The starting design is a 73-residue minibinder that lays its first and third helices against lactate utilization protein A from Shouchella clausii.

Target sequence: MNVSLFVTCLADIFYPGVGKDTVEVLERHGCNVKFPENQICCGQPAFNSGYHEDTKKAAKHTIETFADADYVVLPSGSCAAMLLEYKELFADDPEWEKRAEELASKTYELTQFLVRVLKVEDIGAVCHKKATYHTSCHMSRLLRETEAPFSLLEQVKGLELAPLANKESCCGFGGTFSVKMPAISEQMVEEKVGHIEATGADLLIGADCGCLMNIGGRIERNGKTIEVKHIAQVLNSKE

Starting design: GFRRRFKYRRERARKKLIAFLEEARDKTKDPQLRENAKKAIRVVRANPNGMTHANAHDTLMVIELYEEEKAQQ

Here is the predicted structure of the unmutated complex.
């Protein structure tokens, strides 16, 4: 099965192991992973800026980059959601709307792909930690996906997964939300950190780098020692 | 292999990030954003192999703020 990997420039810088972990997990489950060299950064800021013409140019480039892909897989829920929404940018342009819909039909967040397409029943991972999982608002509200991460984490040997209160509440990041409502954003992330601490977990897991940087940064500023990992790192863990 | 490919991508991405932060430093009309961009450039350069979540989030906020400024113009 041929899979085209879409990894953002921000993930390359801030979570450099996520791309490698994603490739290794996909290859372990029989995928031939392709990596289009001309892919651009996932344009969450450009998409959220309200400047539609720049957003349309970025969207057209991405549509063209992955036009020949059988599947497009992203280790980022927010970027996956963005690709699914591209058709809305082109409501007045039937050619590009159709091309955007075609891209959306073959686009999956990593955990969605592993569960819904590959139907993975043994992820082959081992992680001896007490962890909790943060569901980003992009995963729950835009991708409508709350089950696939848990289905996979249940397969991780040795992992104790503690339930998180308000697990689907936003972390307060949201791109322009953090810019336009900084005091509310900080309050939301403080509440999220409090819920995480209450679980007693030593590890926070999530699928959205923006949320993880926001939550993880607050944990660090509060002087706490809870580890933060992207789910791909956990699914590729051997200890 | 993918190890070399990801290393090359990371090096390219860091150069693009620094260039974007330099544009923000040089072109923003917001004095606070200019100072934050200067700090982010130093942090990115000093941390070639990764950075704290706090530093990463601060850098991302410079990106978001400058993108918002550009969109309003």
């Amino acid at each position: 099965m041929n899979v085209s990997l879409f990894v953002t420039c921000l993930a390359d810088i801030f979570y450099p192991g996520v791309g490698k972990d994603t490739v290794e997990v996909l290859e372990r489950h029989g995928c031939n992973v392709k990596f289009p060299e001309n892919q651009i950064c996932c344009g969450q800021p450009a998409f959220n800026s309200g400047y539609h013409e720049d957003t349309k140019k970025a969207a057209k480039h991405t549509i063209e980059t992955f036009a020949d892909a059988d599947y497009v897989v992203l280790p980022s829920g927010s970027c996956a959601a963005m690709l699914l929404e591209y058709k809305e940018l082109f409501a007045d342009d039937p050619e590009w709307e159709k091309r955007a819909e075609e891209l959306a039909s073959k686009t999956y967040e990593l955990t969605q792909f592993l569960v819904r397409v590959l139907k993975v029943e043994d992820i082959g991972a081992v992680c001896h930690k007490k962890a909790t999982y943060h569901t980003s608002c992009h995963m729950s509200r835009l991708l409508r996906e709350t089950e696939a991460p848990f289905s996979l984490l249940e397969q991780v040997k040795g992992l104790e997964l503690a339930p998180l209160a308000n697990k689907e509440s936003c972390c307060g990041f949201g791109g322009t939300f953090s810019v336009k409502m900084p005091a509310i954003s900080e309050q939301m992330v403080e509440e999220k950190v409090g819920h995480i601490e209450a679980t007693g977990a030593d590890l926070l897991i999530g699928a959205d780098c923006g949320c993880l940087m926001n939550i993880g940064g607050r944990i660090e500023r509060n002087g706490k020692t809870i580890e933060v990992k992207h789910i791909a790192q956990v699914l590729n863990s051997k200890e | 292999g993918f190890r070399r490919r990801f290393k090359y991508r990371r090096e390219r991405a860091r150069k693009k990030l620094i260039a974007f932060l330099e544009e923000a430093r040089d072109k923003t009309k917001d004095p606070q954003l200019r100072e934050n961009a200067k700090k982010a450039i130093r942090v990115v350069r000093a941390n070639p192999n990764g950075m704290t979540h706090a530093n990463a989030h601060d850098t991302l906020m410079v990106i978001e703020l400058y993108e918002e400024e550009k969109a309003q113009q």

On helix 1, binder Phe2 and Phe6 cover a hydrophobic patch around target Val23 and Phe35, while nearby arginines meet acidic side chains. On helix 3, binder His53 and His57 hydrogen-bond to target Glu220 and Asn214, respectively, and binder Leu60 rests against target Phe173. All structures and binding changes described here are computed, and none has been checked by experiment. Each round modifies the parent, the best design so far.

Round 1 combines p.Phe2Val, p.Ala13Tyr and p.Glu67Gln. In the parent, Phe2 touches target Val23, Val33 and Phe35, Ala13 meets target Cys9 and Ile13, and Glu67 meets target Pro45. Predicted binding is essentially unchanged, and the parent stays. Tyr13 reaches target Phe47, but Val2 keeps only target Phe35, so gains may offset losses.

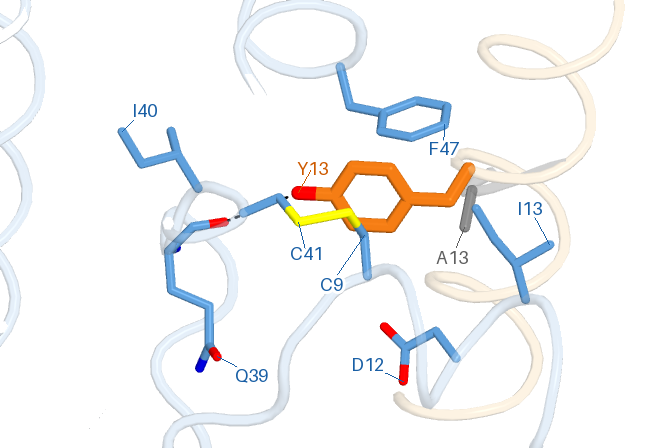
The p.Ala13Tyr site, with the old side chain gray, the new one orange, and target residues including Cys9, Ile13 and Phe47 blue. Dashes in these pictures mark polar contacts in a single prediction; some don't hold up in repeat predictions, and the text doesn't count them.

Round 2 makes p.Phe6Tyr, p.His53Val and p.Ala71Trp. Phe6 lies on the hydrophobic patch, His53 hydrogen-bonds to target Tyr15 and Glu220, and Ala71 has no lasting contact. Predicted affinity falls sharply. Val53 loses those bonds, a plausible cause that new contacts from Trp71 fail to offset, though no replacement is isolated.

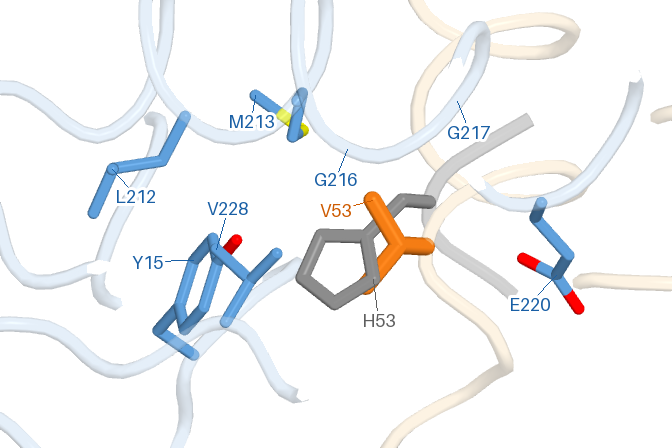
The p.His53Val site among target Tyr15, Met213, Gly216 and Glu220.

Round 3 tries p.Ala54Ser, p.Glu64Met and p.Glu67Tyr. The backbone of Ala54 bonds to target Glu220 and Arg221, Glu64 grazes target Phe173, and Glu67 touches target Pro45. Predicted binding is weaker. Tyr67 gains contacts, but Ser54 loses the backbone bond to target Arg221, which may contribute to the decline.

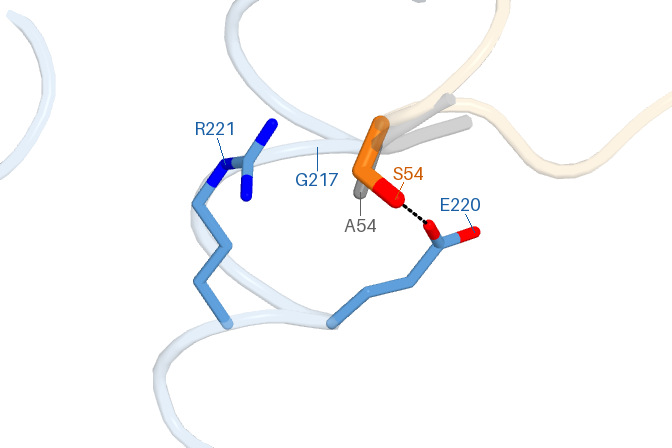
The p.Ala54Ser site beside target Gly217, Glu220 and Arg221.

Round 4 tests p.Phe6Met alone, replacing a ring that touches target Gly19, Lys20, Val23 and Phe35. Predicted affinity holds level, so the parent is retained. Met6 contacts target Val7 and Phe35, suggesting that a flexible hydrophobic chain can stand in for the ring.

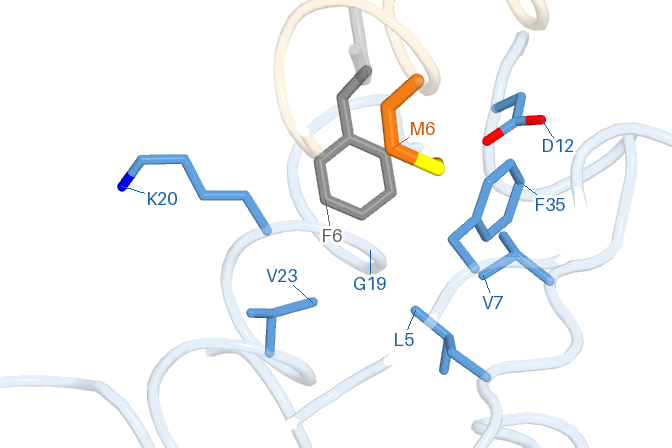
The p.Phe6Met site with target Val7, Gly19, Val23 and Phe35.

Round 5 pairs p.Arg9Leu with p.Thr52Asn. Arg9 forms a salt bridge with target Asp12 and a hydrogen bond to the backbone of target Val7, while Thr52 skims target Glu220. The pair is expected to hurt binding. Leu9 still touches target Phe35 and Gln39 but cannot make either polar link. That loss may matter in this parent, although an effect of Asn52 cannot be excluded.

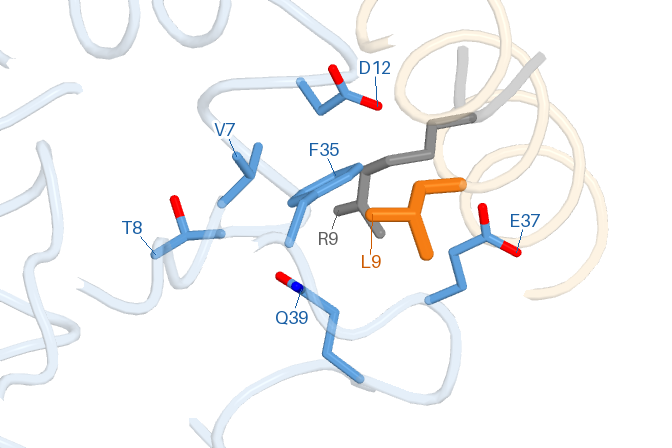
The p.Arg9Leu site near target Val7, Asp12, Phe35 and Gln39.

Round 6 joins p.Phe6Met, p.Tyr8Arg and p.Glu64Met. Phe6 occupies the hydrophobic patch, Tyr8 has no stable partner, and Glu64 only brushes the target. Predicted binding is about the same. Arg8 gains a salt bridge with target Glu37, but binder Arg9 loses its bond to target Val7, perhaps cancelling the benefit.

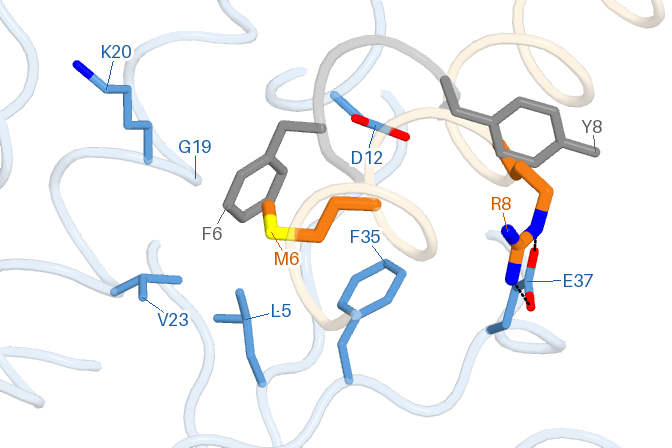
The p.Phe6Met and p.Tyr8Arg sites with target Leu5, Gly19, Phe35 and Glu37.

Round 7 introduces p.Arg10Asn, p.Arg14Trp and p.Leu65Trp. Arg10 lies against target Asp12 and Pro16, Arg14 grazes target Ile13, and Leu65 touches target Val179. Predicted affinity falls. The binder shifts, and its Phe2 leaves target Val23 and Val33. The bulky tryptophans or the loss of Arg10 could be responsible.

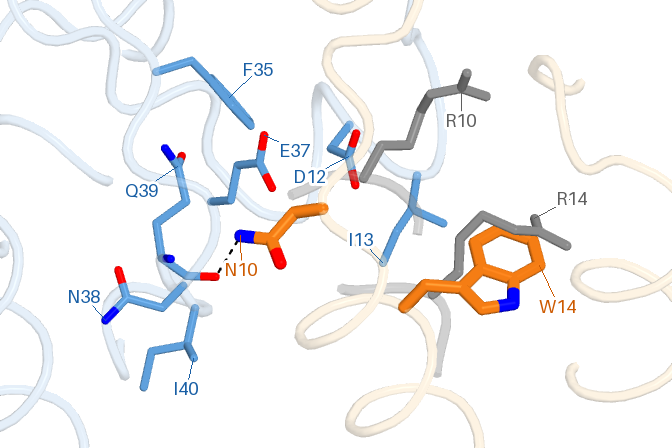
The p.Arg10Asn and p.Arg14Trp sites near target Asp12, Ile13 and Gln39, with the old binder laid onto the new pose.

Round 8 couples p.Tyr8Arg with p.Leu60Met. Tyr8 makes no persistent contact, and Leu60 touches target Phe173. Predicted binding is stronger, and this variant becomes the parent. Arg8 pairs with target Glu37, while Met60 reaches target Leu10, Phe14 and Met213. The longer, unbranched methionine probably suits this hydrophobic cluster, but neither replacement is tested alone.

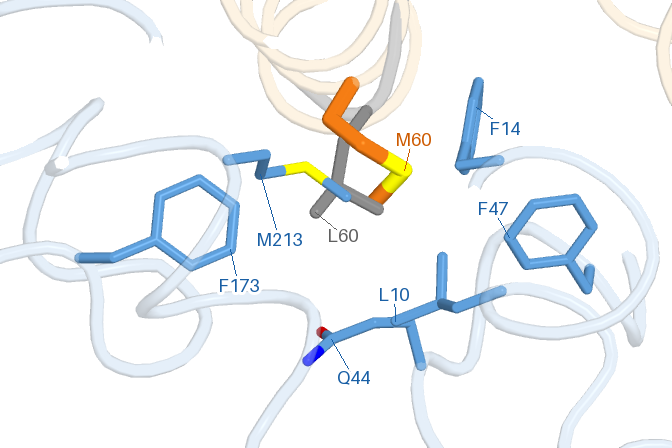
The p.Leu60Met site among target Leu10, Phe14, Phe173 and Met213.

Round 9 isolates p.Glu64Met, at a residue that now touches target Val179. Predicted binding is unchanged, and the replacement is set aside. Met64 meets target Phe173 instead, apparently an even trade.

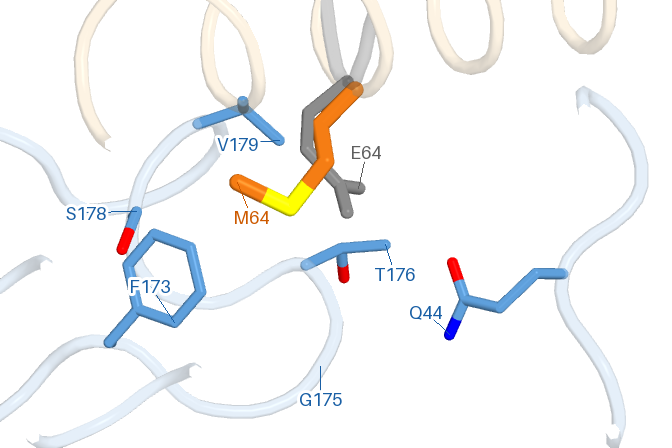
The p.Glu64Met site near target Phe173, Gly175 and Val179.

Round 10 combines p.Thr52Ser, p.Glu64Met and p.Glu67Lys. Thr52 skims target Glu220, Glu64 touches target Val179, and Glu67 brushes target Pro45 and Ala46. Predicted affinity scarcely moves. Lys67 hydrogen-bonds to target His52 and the backbone of target Pro45, but such bonds may do little more than replace bonds to water.

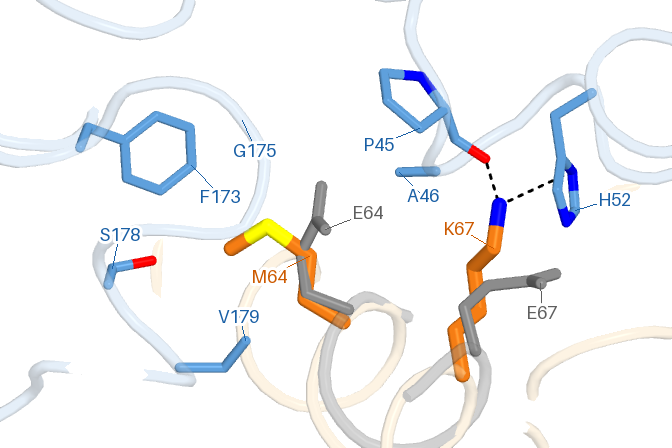
The p.Glu64Met and p.Glu67Lys sites with target Pro45, His52, Phe173 and Val179.

Round 11 applies p.Arg5Lys and p.Arg9Leu to the arginines that pair with target Glu37 and Asp12, respectively. Predicted binding holds steady. Both salt bridges disappear, but binder Arg10 now pairs with target Asp12 and binder Arg12 bonds to the backbone of target Glu37. These neighbors may compensate, which could explain the contrast with round 5.

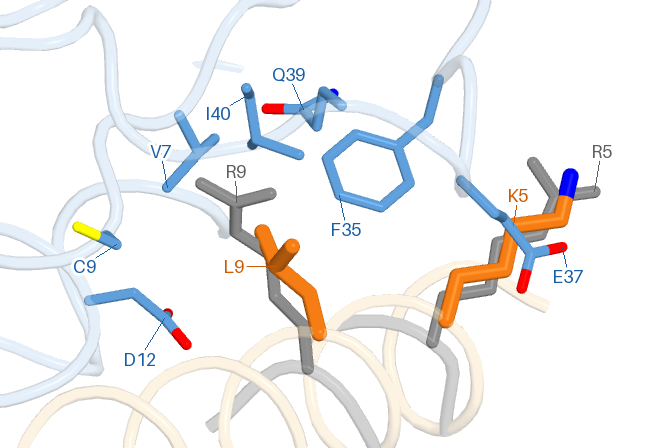
The p.Arg5Lys and p.Arg9Leu sites beside target Asp12, Phe35, Glu37 and Gln39.

Round 12 reverses a charge with p.Asp58Lys, where the aspartate forms a salt bridge with target Arg221. The change is expected neither to help nor to hurt. Lys58 finds no regular partner, so the bridge seems to contribute little.

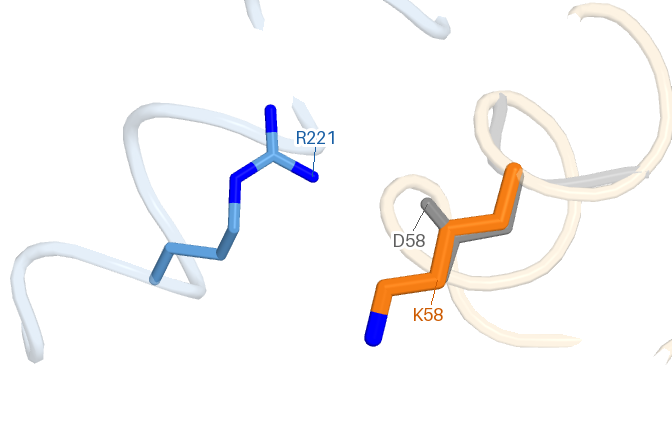
The p.Asp58Lys site opposite target Arg221.

Round 13 brings together p.Phe2Ile, p.Glu64Met and p.Leu65Ala. Phe2 covers target Val23, Val33 and Phe35, and the other two residues touch target Val179. Predicted affinity rises slightly, and all three replacements enter the parent. Ile2 and Ala65 keep their predecessors' partners, while Met64 adds target Phe173. Since p.Glu64Met alone is neutral, the small gain probably needs at least one of its companions.

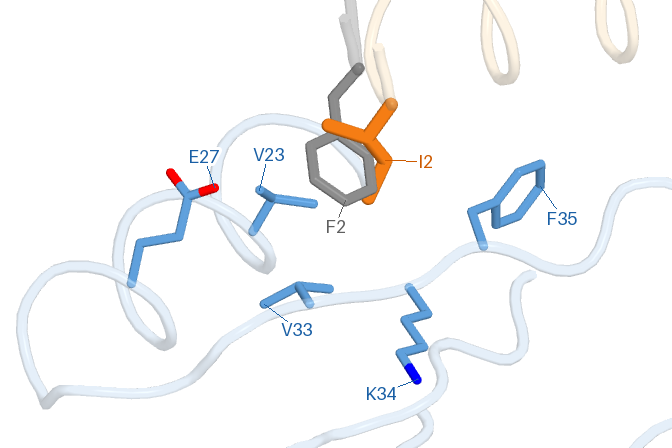
The p.Phe2Ile site against target Val23, Val33 and Phe35.

Round 14 makes p.Arg9Ile, p.Phe20Val and p.Asp58Trp. Arg9 bonds to target Val7 and Asp12, Phe20 touches target Ala46, and Asp58 pairs with target Arg221. Predicted binding is greatly reduced. Ile9 loses the polar links, Val20 falls out of contact, and Trp58 only grazes target Arg221. The losses may add up, but their shares cannot be separated.

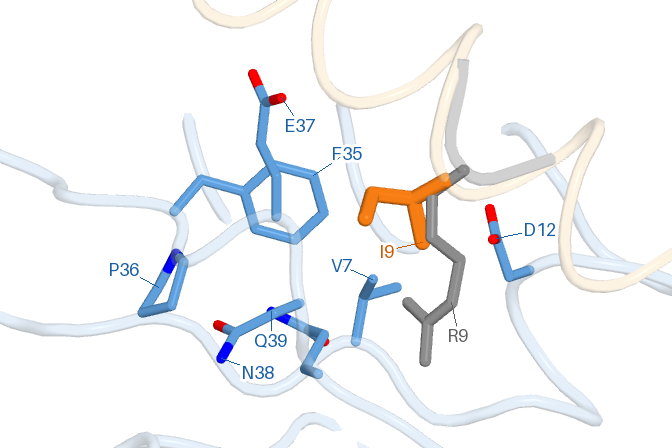
The p.Arg9Ile site with target Val7, Asp12, Phe35 and Glu37.

Round 15 uses p.Met51Ala to shorten a loop residue resting on target Phe14. Predicted affinity stays about level. Ala51 still touches that ring, so a long side chain appears unnecessary here.

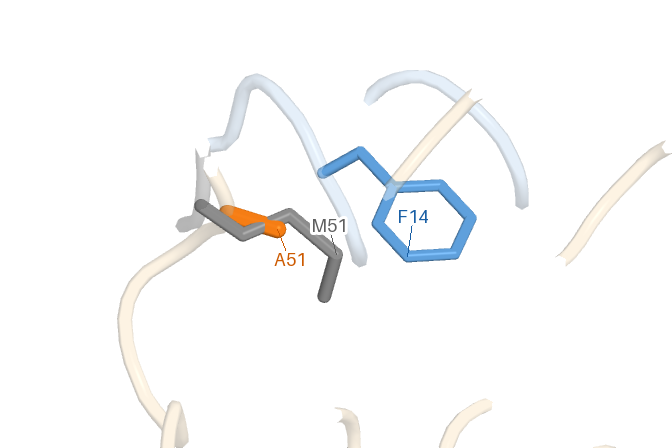
The p.Met51Ala site next to target Phe14.

Round 16 tries p.Arg5Lys, p.Ala13Met and p.Glu67Lys. Arg5 pairs with target Glu37, Ala13 touches target Cys9 and Ile13, and Glu67 bonds to the backbone of target Ala46. There is no appreciable change in predicted binding. Lys5 lacks the salt bridge, Met13 keeps only target Ile13, and Lys67 meets target Pro45. New hydrogen bonds elsewhere may balance the losses.

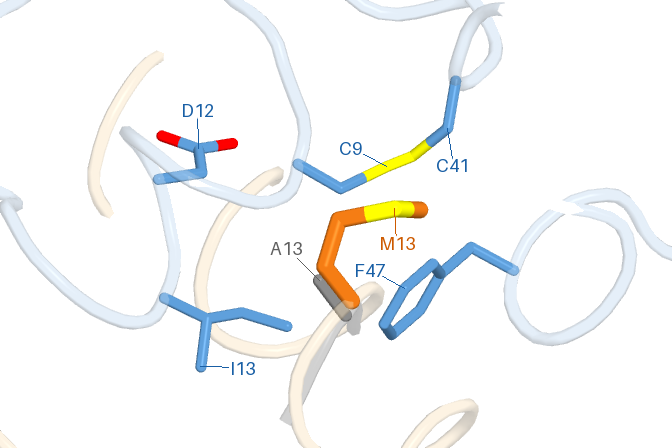
The p.Ala13Met site near target Cys9, Ile13 and Phe47.

Round 17 tests p.Arg9Tyr alone, again replacing the partner of target Val7 and Asp12. Predicted binding is comparable, and the parent stands. Tyr9 lies against target Val7, Phe35 and Gln39 and bonds to the backbone of target Cys9, while binder Arg10 takes up target Asp12. Together these seem to substitute for the lost arginine.

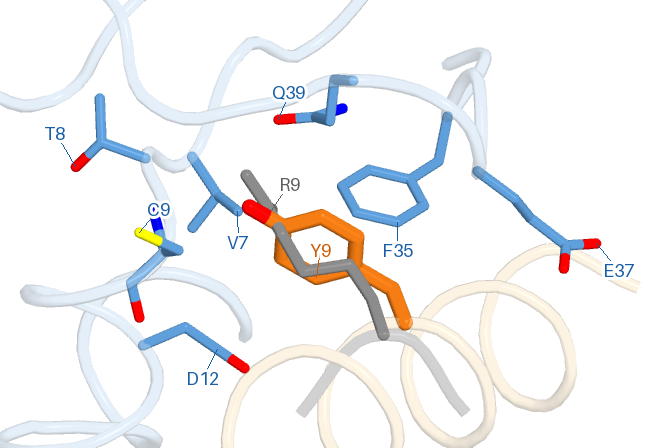
The p.Arg9Tyr site among target Val7, Cys9, Asp12 and Phe35.

Round 18 returns to p.Phe6Met, with the ring now touching target Leu5, Gly19, Val23 and Phe35. Predicted binding is improved, and the replacement is kept. Met6 preserves all these contacts, and the salt bridge to target Asp12 passes from binder Arg9 to Arg10. The same replacement is neutral in round 4, so context matters. Methionine may fit better beside binder Ile2 than beside Phe2, though the parents also differ elsewhere.

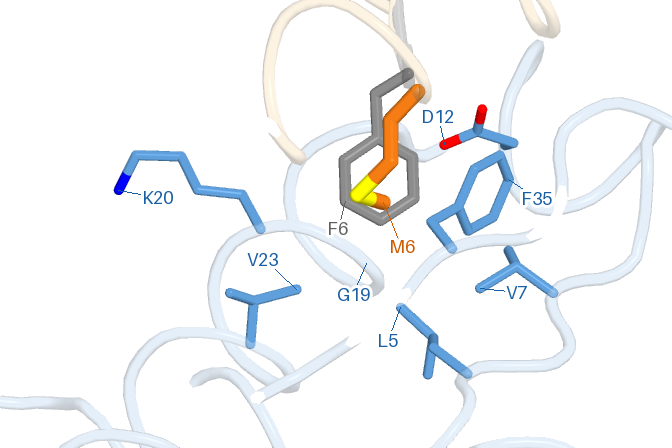
The p.Phe6Met site with target Leu5, Gly19, Val23 and Phe35.

The best design of the series carries p.Phe2Ile, p.Phe6Met, p.Tyr8Arg, p.Leu60Met, p.Glu64Met and p.Leu65Ala. Its predicted binding is far stronger than that of the start, and its interface is modelled with confidence.

Final design: GIRRRMKRRRERARKKLIAFLEEARDKTKDPQLRENAKKAIRVVRANPNGMTHANAHDTMMVIMAYEEEKAQQ

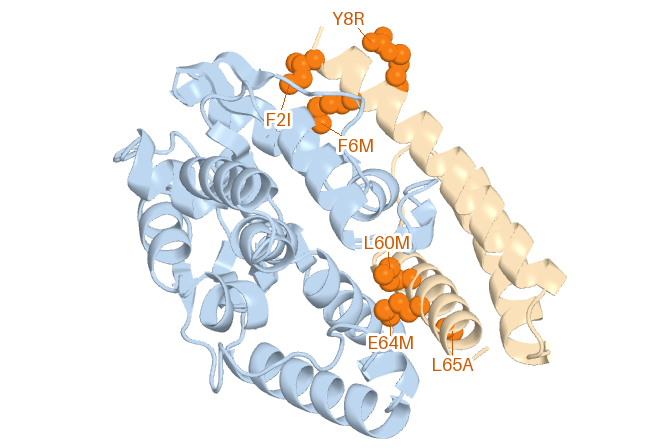
The whole final complex, with the target pale blue, the binder pale orange, and side chains that differ from the start as orange spheres.

Against this target, the predictions favor hydrophobic contact from both helices, bordered by polar links. On helix 1, they favor isoleucine at binder position 2 together with methionine at 6, over target Val23 and Phe35. They also favor arginines, at positions such as 8, 9 and 10, within reach of target Glu37 and Asp12. Binder position 9 tolerates leucine or tyrosine in models where Arg10 takes over its salt bridge.

On helix 3, the preferred models place methionine at binder position 60, among target Leu10, Phe14, Phe173 and Met213, and keep binder His53 and Ala54 bonded to the surface formed by target Tyr15, Glu220 and Arg221. Most of this evidence comes from combined replacements, and binder His57, though well connected, is never varied. Binder positions 13, 51, 58, 64 and 67 appear more permissive. The predictions disfavor combinations that strip hydrogen bonds from binder positions 53 and 54, leave target Asp12 without a charged partner, or add bulk while displacing helix 1 from its hydrophobic patch.